User: What surface does this nanobody cover on 60S ribosomal protein L22 from a Candidatus Helarchaeota archaeon?

Target: MAEDSERDVSVSYVIDADHLTWVEDRLVDELGTFVEERLPAGSVVDRSGKNVLIGFTENRINKRQLKTFLKKFLHKFEIKEKFRVISTADEEFKIQKRKGLDFREL

Starting nanobody: EVQLVESGGGLVQAGGSLGLSCSASGLTVSSSANGWYRQAPGKQREFVARIGSRSYPKYADTVKGRFTISRDNAKNTVYLQMNSLKPEDTAVYYCSSYTIGRPEYWGQGTLVTVSS

A model of the two together, with the target as the first chain:
């Protein structure tokens, strides 16, 4: 353990939800709510522009668990045929629009 | 500076009710996640309830159905309504506020004693 000190609640994960806004801006807020409901106590979820930011004061979840929540979000909102979850960095995901949709009516 | 001030603690008989308040200054509760925690003598501080800036309240299993967290944005105050109190609820209750990019803030606590 590093030495304990009072620190700002840092961003643990970033979810780039820019492509969700191409369908509807409020989906970014729905994503934030969906994720927050499934996170442990002491978690905080915030929206910054088109990103969803996640921080923890206590217990955190690992990246695999978060990816699972994001896939469940896509399933619940019936948009997994339009989007996929991509890991873009150690602590970052993107909800990316699937390229094949350009030929089909959105 | 940021201050969180709890009030409303006191002595109450088992089965009774008590409402706690957490008044905030130096931060805006509507844009924060706000929580209540409690610490009984000789025990670790434990989570009681949380209200996020955008999501539904979340509760510890031990208080579900009995406690209700709420927020009044106009008064910049977070509340904890405690019903059907049990001796096991005796503790110092702390409110906290946390937002990405700022320290986690805590109040000084308010003592709740539930007599049998």
């Amino acid at each position: 353990m590093a030495e304990d000190s009072e620190r700002d609640v840092s961003v643990s994960y970033v979810i780039d939800a820019d492509h969700l806004t191409w369908v509807e801006d409020r989906l970014v807020d729905e994503l934030g709510t969906f994720v927050e409901e499934r996170l442990p106590a002491g978690s905080v979820v915030d929206r910054s522009g088109k990103n969803v930011l996640i921080g923890f004061t206590e217990n955190r979840i690992n990246k695999r668990q978060l990816k699972t929540f994001l896939k469940k979000f896509l399933h619940k909102f019936e948009i997994k045929e339009k989007f996929r979850v991509i890991s873009t960095a150690d602590e970052e995901f993107k909800i990316q629009k699937r390229k094949g949709l350009d030929f089909r009516e959105l | 500076e940021v201050q969180l001030v709890e009030s409303g603690g006191g002595l109450v008989q088992a089965g009774g009710s008590l409402g706690l308040s957490c008044s905030a200054s130096g931060l805006t509760v509507s844009s924060s996640a706000n929580g209540w925690y409690r610490q009984a003598p000789g025990k670790q501080r434990e989570f009681v309830a949380r209200i996020g800036s955008r999501s539904y309240p979340k509760y510890a299993d031990t208080v579900k159905g009995r406690f209700t967290i709420s927020r009044d944005n106009a008064k910049n105050t977070v509340y904890l309504q405690m019903n059907s109190l049990k001796p096991e609820d005796t503790a110092v209750y702390y409110c906290s506020s946390y937002t990405i990019g700022r320290p986690e803030y805590w109040g000084q606590g308010t003592l709740v004693t539930v007599s049998s």

Advisor: It covers one side of a helix and the neighboring strands and loops. The binder's CDR2 meets the target helix around D29 and E36, while CDR3 lies against target V9 and the strand residues V44, L53, I54 and G55. Numbering is sequential along each chain, not an antibody scheme. All structures and outcomes here are computed, and none reflects a measured affinity.

User: What does R102P do to the binder? The arginine shares a backbone hydrogen bond with target V9.

Advisor: This candidate comes out far behind the start in the prediction, with no reliable binding pose. Proline lacks an amide hydrogen and restricts the backbone, so it probably disrupts that pairing.

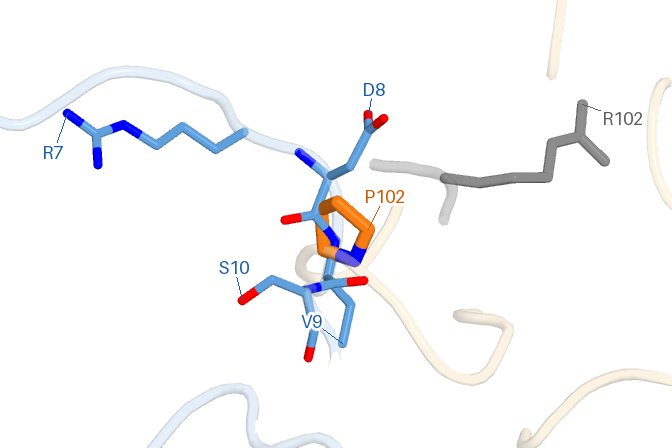
R102P is overlaid on the earlier pose, with the old side chain gray, the new one orange and target R7, D8, V9 and S10 blue. Only one of the repeated predictions is pictured each time, with dashes for its possible hydrogen bonds; the text follows the consensus of the predictions, so the two can differ.

User: Binder I100 rests against target V44, L53, I54 and G55. What about I100T?

Advisor: It is expected to reduce affinity sharply. The complex cannot be modelled with confidence, but a smaller, polar threonine plausibly covers this hydrophobic patch poorly.

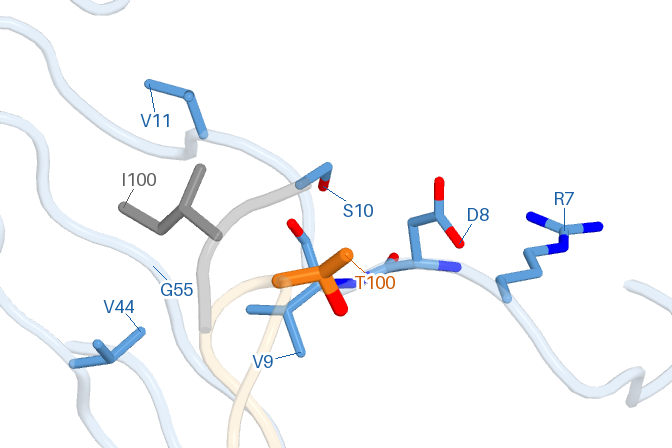
I100T is overlaid on the earlier pose near target V9, V11, V44 and G55.

User: And I100P, facing the same patch?

Advisor: That also falls far behind in the prediction, without a dependable pose. Together, the two edits suggest that isoleucine's nonpolar bulk matters, and proline may also distort the loop.

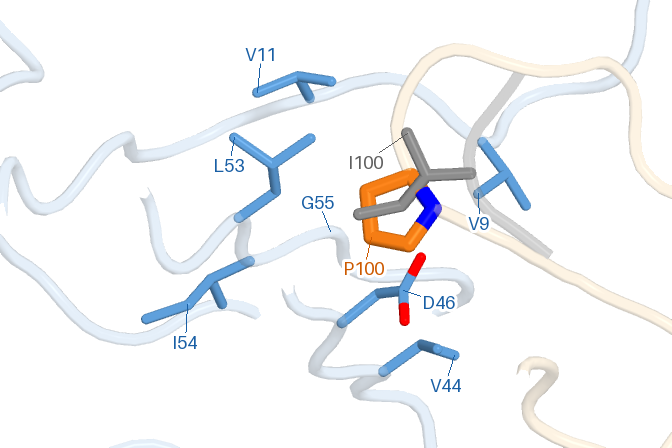
I100P is shown with target V44, L53, I54 and G55.

User: Binder G101 also pairs with the backbone of target V9. How does G101Q fare?

Advisor: It comes out behind in the prediction, and its placement is uncertain. The loop may need a backbone shape that glycine adopts more easily. The start remains the best design so far.

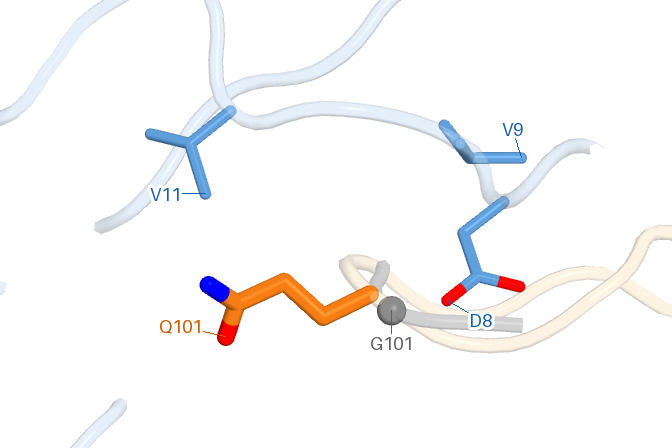
G101Q is shown beside target D8, V9 and V11.

User: Binder S53 only grazes target V45. What happens with S53I?

Advisor: This edit is expected to enhance affinity greatly and is carried forward. Binder I53 packs against target V44 and D46, and its backbone hydrogen-bonds to target E36. Binder R54 gains hydrogen bonds to target D29 and E36, although binder S55 loses its side-chain bond to E36 and binder I100 leaves target V44. Isoleucine likely fills space that serine leaves open, settling CDR2 against the helix.

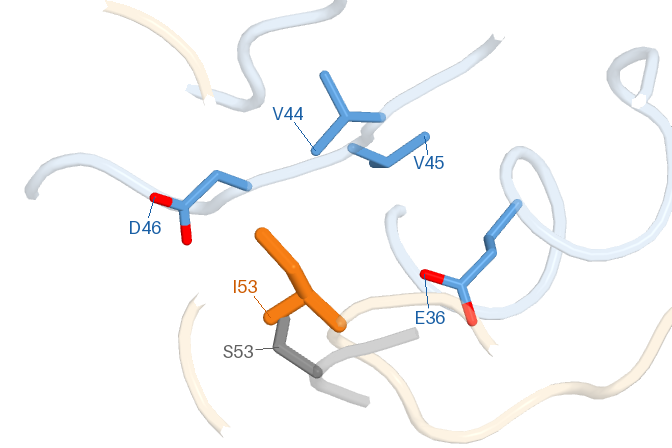
S53I is shown with target E36, V44, V45 and D46.

User: On that background, what about P103Y? The proline lightly brushes target S5, R7, D8 and V9.

Advisor: The prediction puts it behind the best design so far. Tyrosine lies against target E6 and R7, but those contacts may not repay the loss of proline's hold on the loop shape.

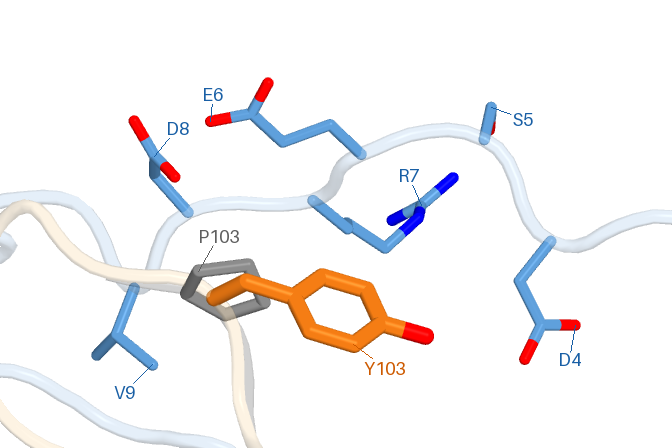
P103Y is shown along target residues D4 through V9.

User: Binder E104 touches target T57 and pairs with the backbone of target S5. How does E104W compare?

Advisor: It is expected to reduce affinity. Tryptophan contacts target T57 and E58, but the S5 bond disappears, and binder R54 loses some contact with target D29. The bulky ring may shift the binder slightly.

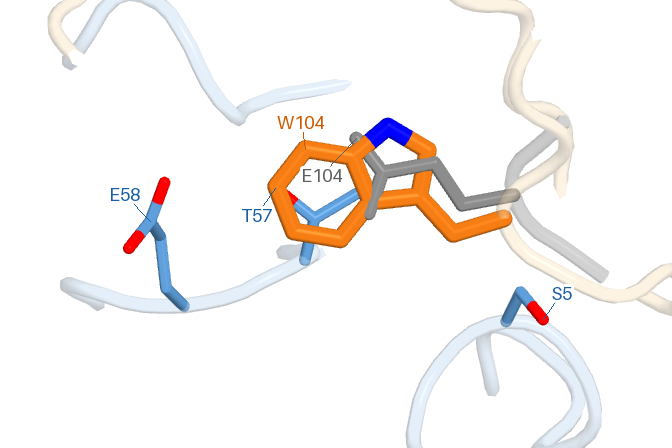
E104W is shown with target S5, T57 and E58.

User: What about I53L, where the binder's isoleucine meets target E36, V44 and D46?

Advisor: This candidate comes out behind in the prediction. Leucine keeps those contacts, but the hydrogen bonds around it rearrange: some form, while those from binder R54 to the target D29 backbone and from the binder Y56 backbone to target E36 vanish. Isoleucine's branching may position the loop better.

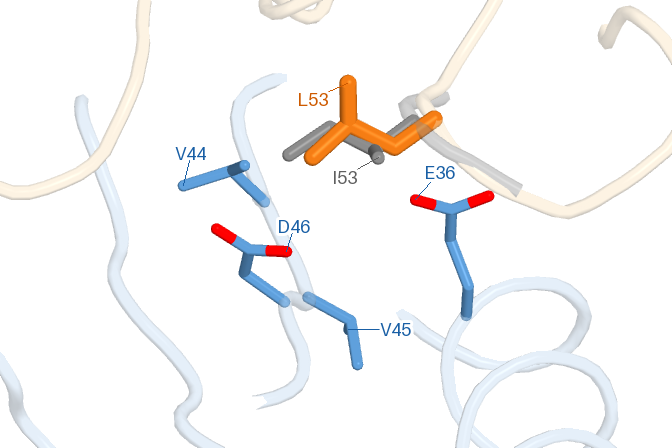
I53L is shown beside target E36, V44, V45 and D46.

User: Binder T99 makes only glancing contact with target V9 and V44. What does T99W do?

Advisor: A large reduction in affinity is expected. Tryptophan reaches target V44, V45 and D46 and hydrogen-bonds to D46, but binder A33 and I53 both lose V44, and I53 loses its bond to target E36. The ring seems to compete for a surface the binder already uses.

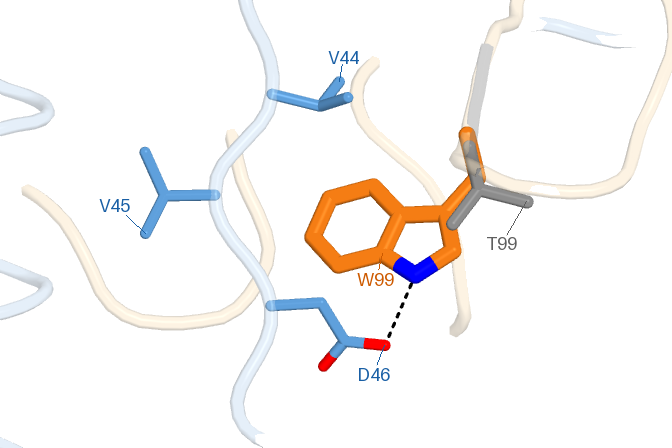
T99W is shown with target V44, V45 and D46.

User: Binder A33, in CDR1, sits against target V44. And A33I?

Advisor: It lands far behind in the prediction, with no trustworthy pose. The space beside V44 probably fits a methyl group but not isoleucine.

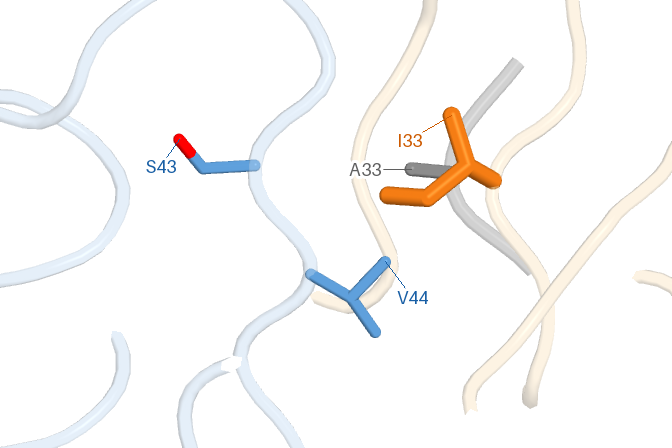
A33I is shown next to target S43 and V44.

User: The backbone of binder S55 hydrogen-bonds to target E36. How does S55T do?

Advisor: It is expected to reduce affinity substantially. Threonine touches target T33, E36 and E37 but loses that bond, and binder R54 gives up contacts with target D29 and E36. The extra methyl may push the loop out of register with the helix.

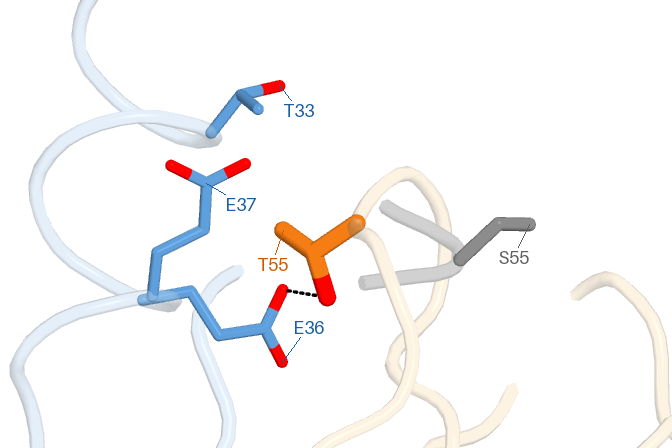
S55T is shown with target T33, E36 and E37.

User: Binder Y98 lies over target G42, S43, V44 and T57, hydrogen-bonding to the target backbone at A41 and S43. What about Y98D?

Advisor: The candidate comes out far behind in the prediction and has no convincing placement. Aspartate likely cannot span the surface the ring covers, and burying its charge would be costly.

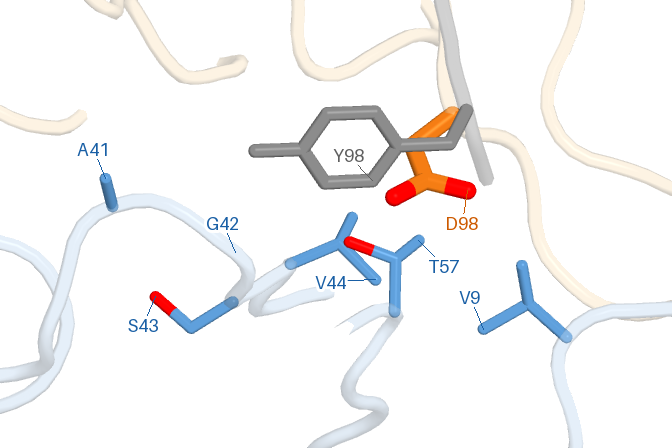
Y98D is overlaid on the earlier pose near target A41, G42, S43, V44 and T57.

User: Binder Y56 leans on target E36 and E37, with a backbone hydrogen bond to E36. What does Y56W change?

Advisor: Affinity is expected to drop. Tryptophan loses the E36 contacts and only skims E37, suggesting that the larger ring fits poorly beside the helix.

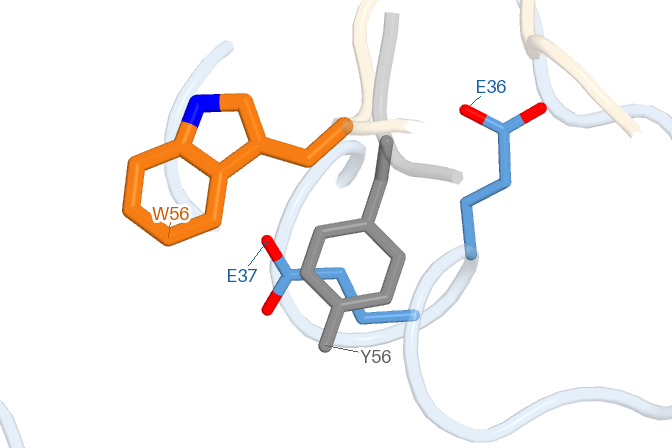
Y56W is shown with target E36 and E37.

User: Binder R54 forms a salt bridge with target D29, hydrogen-bonds to D29 and E36, and also touches target G32 and T33. What about R54F?

Advisor: It comes out ahead in the prediction, making S53I+R54F the best design so far. Phenylalanine keeps the helix packing and the backbone bond to E36, and also reaches target V45 and D46. Covering both helix and strand with a flat ring apparently outweighs the lost salt bridge.

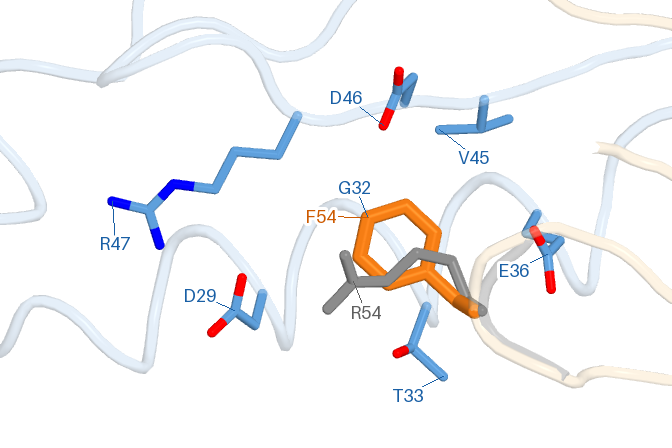
R54F is shown with target D29, G32, T33, E36, V45 and D46.

User: Binder T99 now sits at the fringe of target V9, V44 and D46. How does T99V fare?

Advisor: It is expected to reduce affinity. Valine scarcely reaches V9, and hydrogen bonds from binder R50 to target S43 and binder E104 to target S5 are lost. The local contacts do not explain why so similar a shape does worse.

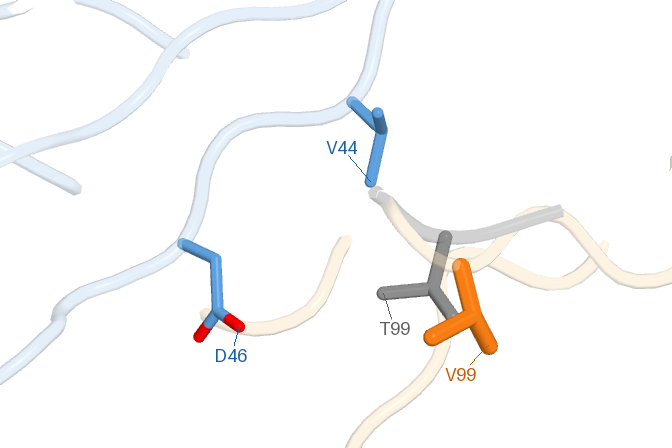
T99V is shown near target V44 and D46.

User: And Y56F? In this design the tyrosine also hydrogen-bonds to target E37.

Advisor: The prediction is essentially level, so tyrosine stays. Phenylalanine retains the packing on target E36 and E37 and the backbone bond to E36, which suggests the hydroxyl's bond adds little.

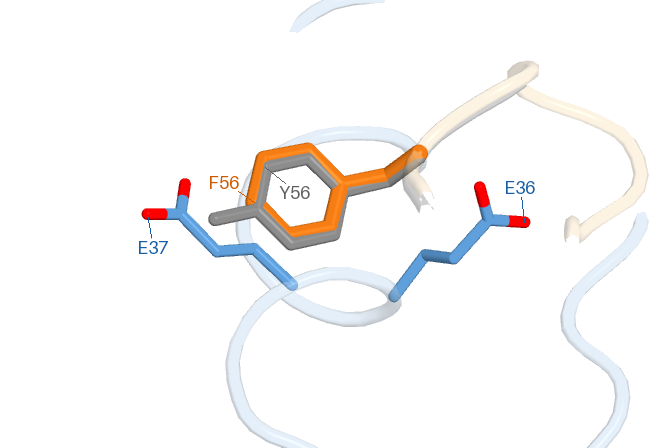
Y56F is shown beside target E36 and E37.

User: Binder G52 is just within reach of target E36. What happens with G52E?

Advisor: It trails far behind in the prediction, with no reliable pose. Glutamate probably crowds the loop while bringing a negative charge close to E36.

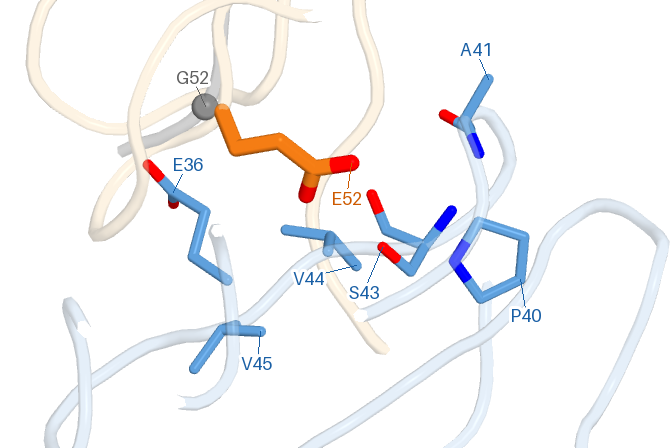
G52E is overlaid on the earlier pose near target E36, P40, A41 and S43.

User: What about Y56S, replacing the ring that rests on target E36 and E37?

Advisor: This edit is expected to enhance affinity and joins the best design so far. Serine still touches both glutamates, keeps the backbone bond to E36 and adds a side-chain bond to it. Binder K58 and Y98 lose bonds to the target backbone at E37 and A41, respectively. Given the phenylalanine and tryptophan results, a small donor aimed at E36 seems more useful than a ring.

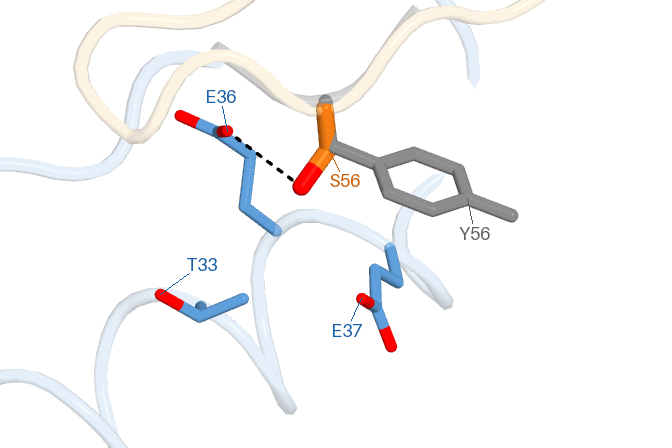
Y56S is shown with target T33, E36 and E37.

User: Binder R102 still pairs with the backbone of target V9. How does R102K compare?

Advisor: Predicted affinity is about unchanged, so arginine stays. Lysine keeps the pairing, with some contacts reshuffled elsewhere. Alongside the proline result, this suggests the backbone matters more here than the choice of basic side chain.

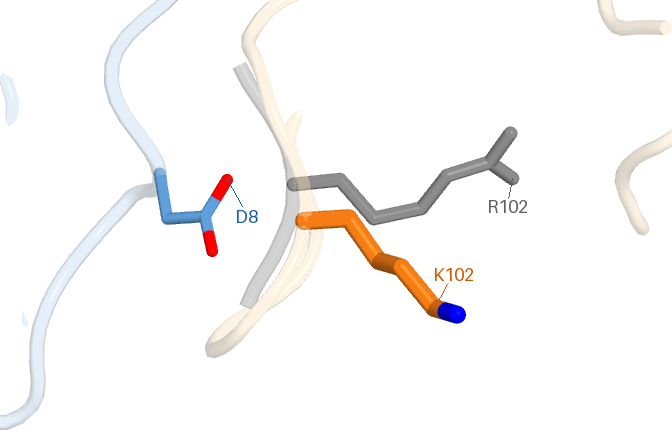
R102K is shown near target D8.

User: Which design is best overall?

Advisor: The one carrying S53I+R54F+Y56S, all in CDR2. It comes out far ahead of the start in the prediction, with a confidently modelled interface.

Its sequence is: EVQLVESGGGLVQAGGSLGLSCSASGLTVSSSANGWYRQAPGKQREFVARIGIFSSPKYADTVKGRFTISRDNAKNTVYLQMNSLKPEDTAVYYCSSYTIGRPEYWGQGTLVTVSS

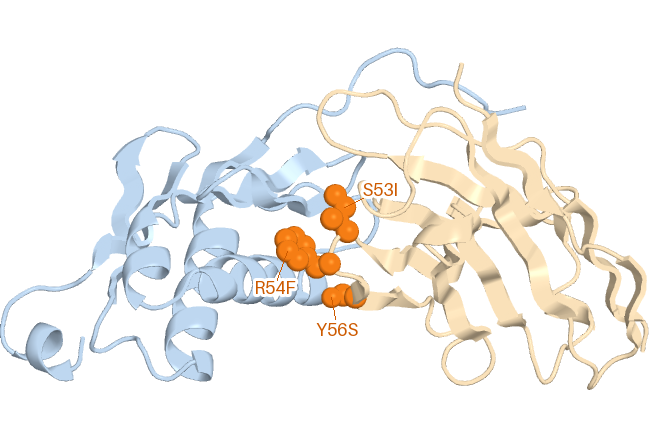
The whole final complex shows the target in pale blue, the binder in pale orange and the side chains changed by S53I+R54F+Y56S as orange spheres.

User: So what does this target want from a binder?

Advisor: The predictions favor a CDR2 whose backbone wraps target E36 in hydrogen bonds while its side chains bridge helix and strand. On the binder, that means isoleucine at 53 against target V44 and D46, an aromatic ring at 54, small serines at 55 and 56, and glycine at 52. Binder F47, R50 and K58 contact the target stretch from L39 to S43, though no edit tests them.

In CDR3, they favor tyrosine at 98 over target G42 to V44, hydrophobic isoleucine at 100 against target L53 to G55, and a backbone at 101 and 102 free to pair with target V9.

They disfavor proline at binder 100 or 102, acidic residues at 52 or 98, added bulk at 33, 55 or 101, and large rings at 103 or 104. At binder 99, threonine is preferred to both valine and tryptophan. Extra contact tends to help in these predictions when it leaves the bonds to target E36 and the packing around target V44 largely intact.